Side-chain swaps in a nanobody against CheW

The target is the bacterial chemotaxis protein CheW: MTDSRLISFHVGDCDFAVPLSEIREIVAAVSVTPVPDGRLPLEGLMVYRGGQALPVFSLLGALGRDSESGGSLIVVSELGPAFVGFRVEGIGGVVDGVQGDRLDEYHGELKGRAGAIEGTFESGDRSMIVLSLSAVFQEVVR

The starting binder is a nanobody: QVQLVESGGGLVQAGGSLRLSCAASGSIISDYLTGWYRQAPGKQRELVAAIFSSGYIVYADSVKGRFTLSRDNAKNTVYLQMNSLKPEDTAVYYCNVDSGTDYWGQGTQVTVSS

Predicted structure:
């Protein structure tokens, strides 16, 4: 039995869907402190799990778009030994419908390496952009 | 190693309410993503609602405003309060804990008659 579990969220004018398996936590965006001489897509650092520094990234910035920071939530992903955060404006909920070869090709403005943007699908009246957060993170750590 | 015991399913008329419970045999609920899935005949299993260790809760669009997920960490239990039930909610409901390895309960039948 195939279990397709995605969490949708929005940032700016974009709606994203990410496999639930890539999301460790969703936490409030509190006290994200800009890094001196830092630049997008890194927005700053946040205290996480009682003392760890969590780097917080602009998702749209990592995908090549100038964007204003915003949102009250951080999607936390565990990538190897580290946790990383992506600021989002809202969580849309659980969505069904991602099966690999059934995605439409992405034709929008966002830029990503192969594997960061996997494609799109329609959910209700919204077009969802399917992302791999691990691939997005690899873009930002180069 | 972790056992999940669901209860609270049954037959109910449309517009009615049910409360599902899922008790875990270990202190695992507070540390991991925990929630409810459902599967109707001929359909894929779908996530209904889940709570992250942080306490943040996500819902499927089809149940928002009608279902409420809650957690009692001291009792190692999650609850799904289902109000304003519809025939489309008829399914087997499964408790799940995702610790990197999925743990599933046996399921409890919910049947909503019109």
């Amino acid at each position: 039995m195939t279990d397709s579990r995605l969490i949708s969220f929005h940032v700016g004018d974009c709606d994203f869907a990410v496999p639930l398996s890539e999301i460790r936590e969703i936490v409030a965006a509190v006290s994200v402190t800009p890094v001196p001489d830092g630049r997008l897509p890194l927005e700053g650092l946040m205290v996480y799990r009682g003392g760890q520094a969590l780097p917080v990234f602009s998702l749209l910035g990592a995908l090549g778009r100038d964007s204003e920071s915003g949102g009250s939530l951080i999607v936390v992903s565990e990538l190897g030994p580290a946790f990383v955060g992506f600021r989002v404006e809202g969580i849309g909920g659980v969505v069904d419908g991602v099966q690999g070869d059934r995605l439409d090709e992405y034709h929008g403005e966002l830029k990503g390496r192969a594997g960061a943007i996997e494609g799109t699908f329609e959910s209700g009246d919204r077009s969802m952009i399917v992302l791999s957060l691990s691939a997005v993170f690899q873009e930002v750590v180069r | 190693q972790v056992q999940l015991v669901e209860s609270g399913g049954g037959l109910v008329q449309a517009g009615g309410s049910l409360r599902l419970s899922c008790a875990a045999s270990g202190s695992i609920i507070s540390d991991y993503l925990t929630g409810w899935y459902r599967q109707a005949p001929g359909k894929q299993r779908e996530l209904v609602a889940a709570i992250f260790s942080s306490g943040y809760i996500v819902y499927a669009d089809s149940v928002k405003g009608r279902f409420t997920l809650s957690r009692d960490n001291a009792k190692n239990t999650v609850y799904l309060q289902m109000n304003s039930l519809k025939p489309e909610d008829t399914a087997v409901y499964y408790c799940n804990v995702d610790s990197g390895t999925d743990y599933w309960g046996q399921g409890t039948q919910v049947t909503v008659s019109s």

The site is mostly strand, including CheW's Arg5, Ile7, Arg24 to Ala28 and Ile91 to Val94, with Leu20 and Ser21 on a helix. The nanobody meets it with its CDR loops and some framework. Numbering is sequential along each chain, not by an antibody scheme.

All structures here are computer models, and the effects on binding are predicted from them, not measured. Each trial is compared with the parent sequence, meaning the best design up to that point. Swaps are always in the nanobody.

1. F52Y, S54A and Y56S all fall in CDR2. Phe52 rests against CheW's Leu20 and Ile23 through Ile26, Ser54 hydrogen-bonds to the backbone of its Ile26, and Tyr56 covers its Ile26, Leu73 and Ile91. With these swaps, predicted binding drops sharply, and the parent stays. No reliable pose emerges. Losing both a hydrogen-bonding hydroxyl and a ring over hydrophobic residues could explain it.

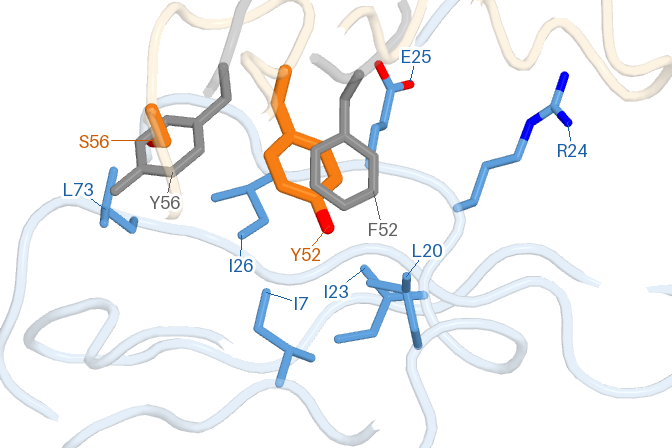
F52Y and Y56S near CheW's Leu20, Ile26 and Leu73, with old side chains gray, new ones orange and target residues blue. Throughout, dashed lines are the polar contacts of just the one model drawn; the description keeps to bonds found in a majority of the models.

2. F52A, Y59L and D98T change the Phe52 ring, a tyrosine whose backbone pairs with CheW's Val94, and a CDR3 aspartate salt-bridged to its Arg5. The set is expected to weaken binding greatly and is dropped. The model finds no convincing placement. I suspect alanine leaves a hole where the ring sat, though the other swaps may contribute.

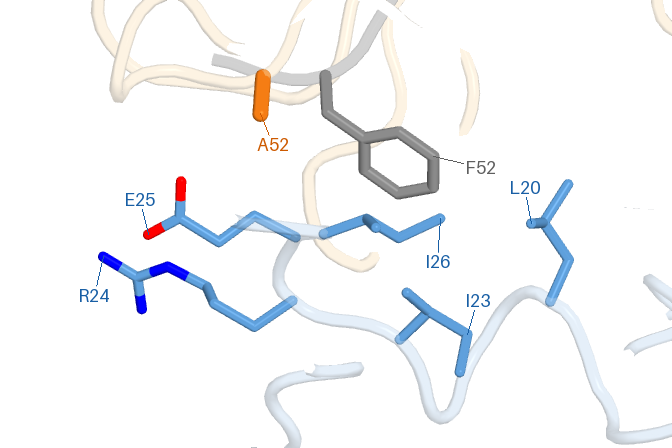
F52A beside CheW's Leu20 and Ile23 through Ile26.

3. V58D and D102Y replace a CDR2 valine lying against CheW's Val94 and a CDR3 aspartate that grazes its Arg5. When they enter the parent sequence, computed binding is much weaker, so neither is kept. The pose is uncertain. A carboxylate on a hydrophobic surface would shed water with little in return, which makes Asp58 a plausible cause.

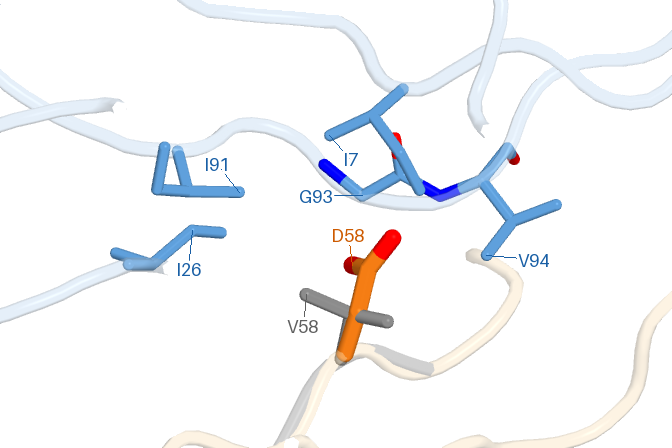
V58D, laid onto the parent's pose, near CheW's Ile7, Ile91, Gly93 and Val94.

4. S54T and Y56V alter the serine bonded to CheW's Ile26 backbone and the ring over its Leu73 and Ile91. When they are modeled, the complex is strongly destabilized, and both are discarded. There is no dependable pose to inspect. Threonine retains a hydroxyl, but its methyl may crowd the strand, and valine probably lacks the ring's reach.

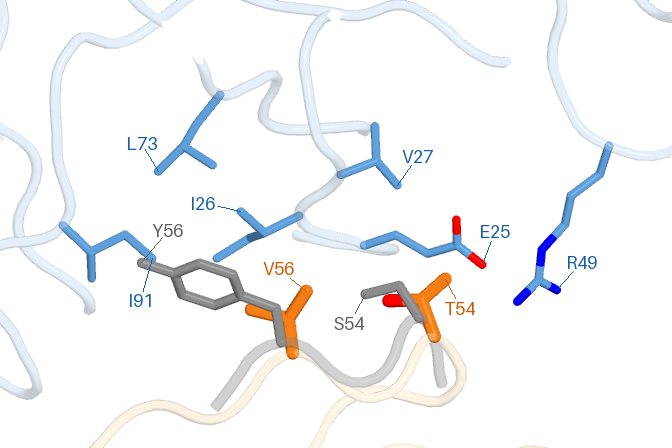
S54T and Y56V near CheW's Glu25, Ile26, Val27, Leu73 and Ile91.

5. L33I changes a CDR1 leucine that touches CheW's Leu20. If it is applied, predicted binding stays about flat, and the parent is retained. Ile33 still meets Leu20, while the nanobody's Phe52 loses touch with the target's Arg24. Either isomer seems to supply enough hydrophobic surface here.

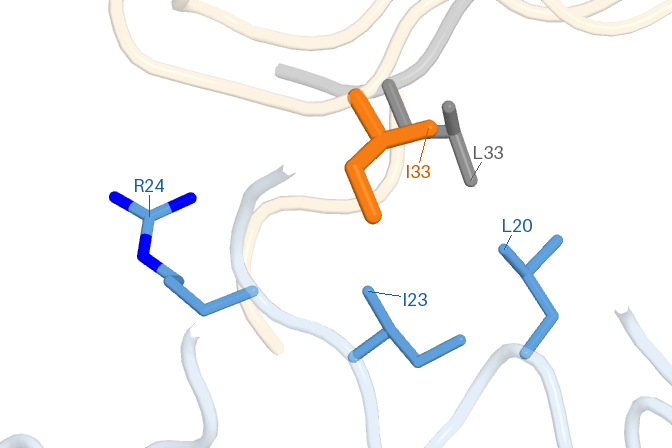
L33I next to CheW's Leu20, Ile23 and Arg24.

6. S54F by itself replaces the serine that bonds to the backbone of CheW's Ile26. It is expected to weaken binding severely and is not kept. The model no longer settles on a pose. This lone swap pins the loss on position 54, probably because phenylalanine cannot make the hydrogen bond and is too bulky so near the strand.

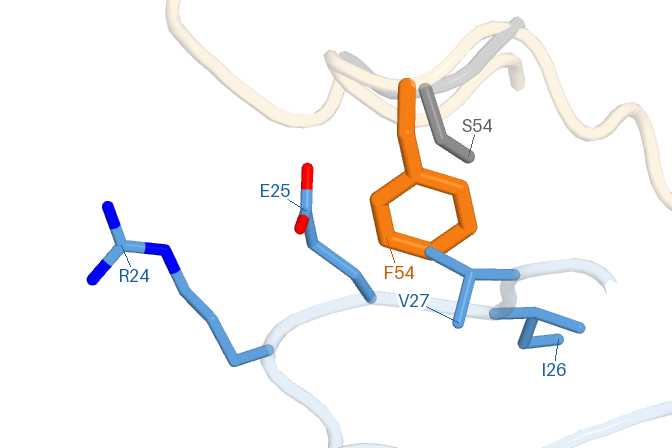
S54F, laid onto the parent's pose, beside CheW's Arg24 through Val27.

7. F52Y and Y56L alter the two CDR2 rings that share CheW's Ile26. When they are introduced, predicted binding is far weaker, and the parent stands. No trustworthy pose results. A hydroxyl at 52 might be buried without a partner, or leucine might cover the patch poorly at 56, and the trial cannot separate these.

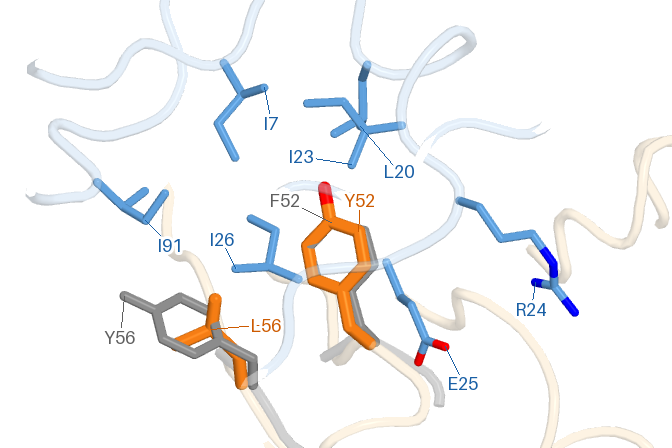
F52Y and Y56L among CheW's Ile7, Leu20, Ile23, Ile26 and Ile91.

8. F52T, S54N and Y56F again change the rings around CheW's Ile26 and the serine bonded to its backbone. The modeled complex is heavily destabilized, so all three are dropped. Without a firm pose I can only infer why. Threonine gives up much of the packing surface and asparagine changes the hydrogen-bond geometry, while Y56F removes just a hydroxyl.

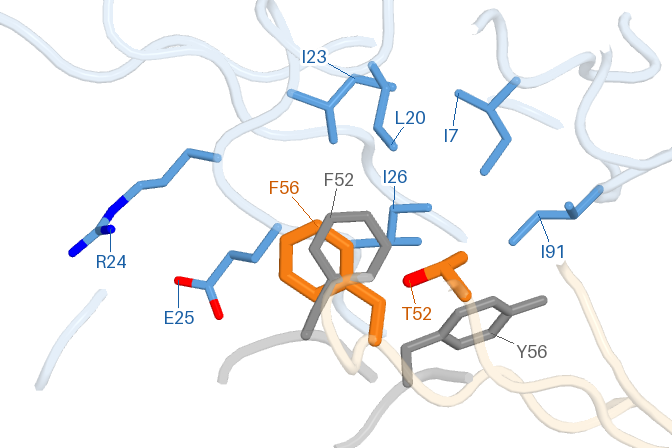
Y56F and F52T near CheW's Ile7, Leu20, Ile23, Ile26 and Ile91.

9. D98Y and S99R are CDR3 neighbors. Asp98 forms the salt bridge to CheW's Arg5, and Ser99 has no consistent target contact. With both applied, predicted binding goes up, and this becomes the parent sequence. Tyr98 lies against CheW's Leu20, while Arg99 finds no regular partner. The pose shifts, so that Phe52 trades the target's Leu20 and Arg24 for Ile7, Val58 reaches its Ile91, and the nanobody's Glu46 moves away from the like-charged target Asp96. Better hydrophobic coverage may outweigh the lost salt bridge, but neither swap is tested alone.

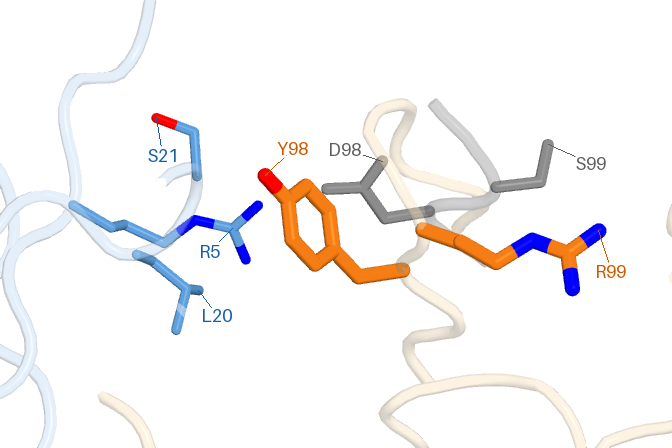
D98Y and S99R with CheW's Arg5, Leu20 and Ser21.

10. I29L, L33I and Y56F change a CDR1 residue with no lasting target contact, the leucine on CheW's Leu20, and the tyrosine over its Ile26, Leu73 and Ile91. They are expected to improve binding, and all three carry forward. Leu29 stays off the target, and Ile33 and Phe56 keep their predecessors' partners. Phe52 returns from the target's Ile7 to Leu20, Val58 moves from Ile91 to Ile7, and Glu46 nears Asp96 again. Phenylalanine may suit this nonpolar patch better than tyrosine, though the credit is shared. The result also suggests that Y56F was not the problem in trial 8.

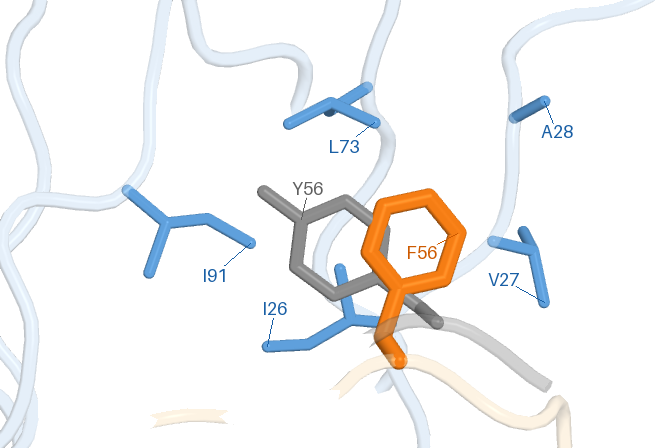
Y56F against CheW's Ile26, Val27, Ala28, Leu73 and Ile91.

11. I33L and S54P restore the leucine at the Leu20 contact and replace Ser54, which now hydrogen-bonds to CheW's Glu25 through its own backbone as well as to Ile26. When they enter the parent sequence, computed binding is much weaker, and they are set aside. The pose shifts, neither new residue holds a target contact, and Phe52 slides off CheW's Leu20 and Ile23 onto Ile91. Proline has neither a hydroxyl nor a backbone NH, so it is the likelier cause, especially as leucine at 33 was tolerated earlier.

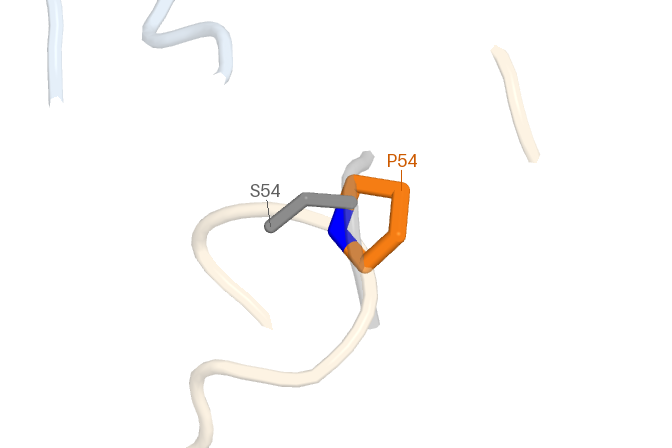
S54P, with the old binder laid onto the new pose and no target residue close enough to draw.

12. F52S, S54D and D102E replace the ring on CheW's Leu20, Ile23, Glu25 and Ile26, the hydrogen-bonding serine, and an aspartate now salt-bridged to its Arg5. In the model the complex is greatly destabilized, and the parent is unchanged. No clear pose remains. Ser52 probably leaves the hydrophobic patch uncovered, and Asp54 would bring negative charge near the target's Glu25.

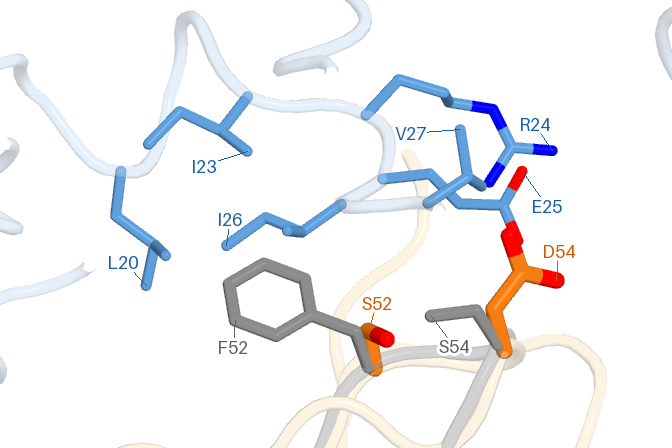
F52S and S54D, laid onto the parent's pose, beside CheW's Leu20 and Ile23 through Val27.

13. V58A trims a valine that sits on CheW's Ile7, Gly93 and Val94. If it is applied, predicted binding rises, so it joins the parent sequence. Ala58 keeps Ile7 and Gly93. Framework Leu47 gains packing and a backbone hydrogen bond with the target's Asp96, Glu46 is no longer close to that charge, and Phe52 regains Ile7, although Tyr98 gives up a contact with Arg5. This swap earns the credit alone. A smaller nonpolar side chain probably lets the two surfaces settle closer.

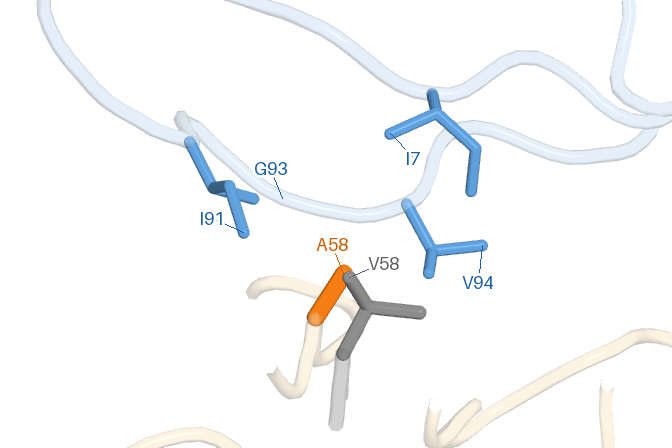
V58A facing CheW's Ile7, Ile91, Gly93 and Val94.

14. D31K and Y98G change a CDR1 aspartate that brushes CheW's Arg24 and the ring now on its Leu20 and Ser21. The pair is expected to weaken binding greatly and is dropped. Lys31 only skims the target's Arg49, and Gly98 makes no stable contact. Arg99 moves onto CheW's Leu20 and bonds to its Ile23 backbone, but Asp102 loses its salt bridge and Leu47 its packing on Asp96. Removing the ring probably unsettles CDR3, and a lysine near target arginines may add to the cost.

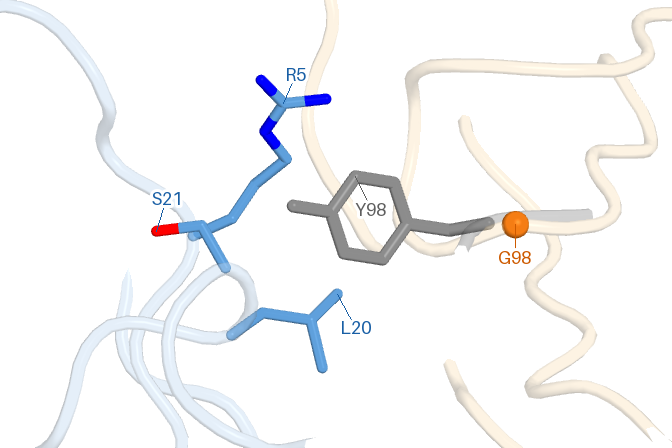
Y98G near CheW's Arg5, Leu20 and Ser21.

15. I33S, Y59P and Y98Q replace two residues touching CheW's Leu20 and the tyrosine whose backbone pairs with its Val94. When they are introduced, predicted binding is far weaker, and the parent stays. Ser33 hardly reaches Leu20, Gln98 keeps Leu20 but not Ser21, and Phe56 loses the target's Ala28. Pro59 preserves the backbone bond, so thinner hydrophobic cover over Leu20 seems the likelier cause, though proline may also strain the strand.

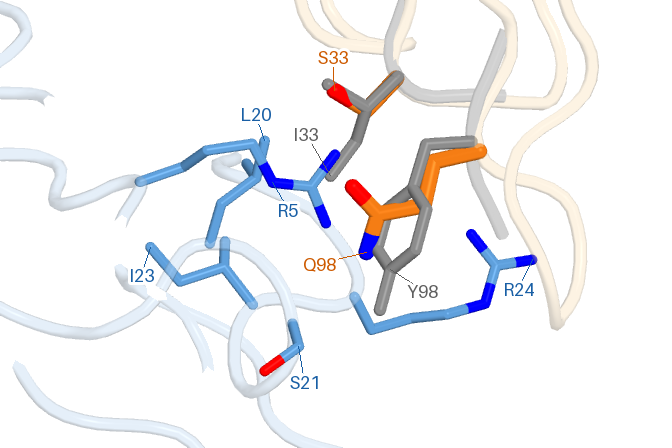
Y98Q and I33S around CheW's Leu20 and Ser21, with Arg5, Ile23 and Arg24 nearby.

The best design overall comes from trial 13 and carries I29L, L33I, Y56F, V58A, D98Y and S99R. Its modeled interface is confident, and it is predicted to bind far better than the start.

Its sequence is: QVQLVESGGGLVQAGGSLRLSCAASGSILSDYITGWYRQAPGKQRELVAAIFSSGFIAYADSVKGRFTLSRDNAKNTVYLQMNSLKPEDTAVYYCNVYRGTDYWGQGTQVTVSS

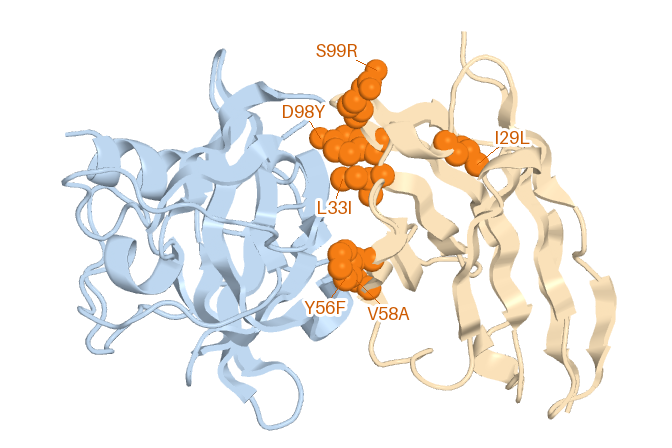
The final complex, with CheW pale blue, the nanobody pale orange and the side chains that differ from the start as orange spheres.

For this site, the predictions favor hydrophobic packing framed by hydrogen bonds to CheW's backbone. On the nanobody, that means Phe52 over the target's Ile7, Leu20, Ile23 and Ile26, and an aromatic residue at 56 over its Ile26, Leu73 and Ile91. Ser54 belongs between them, since every variant replacing it fares much worse, although only S54F is tested alone. Position 58 prefers a small nonpolar residue against CheW's Gly93, while isoleucine or leucine at 33 and tyrosine at 98 cover its Leu20.

The polar contacts in the final model run from the nanobody's Tyr37 and Asp102 to CheW's Arg5, and from Leu47, Tyr59 and Lys64 to its Asp96, Val94 and Gly92. The models argue against bulk or proline at 54, charge at 58, and small or polar residues at 33, 52, 56 and 98. Most of those warnings come from combined swaps, so they are less certain for any single position.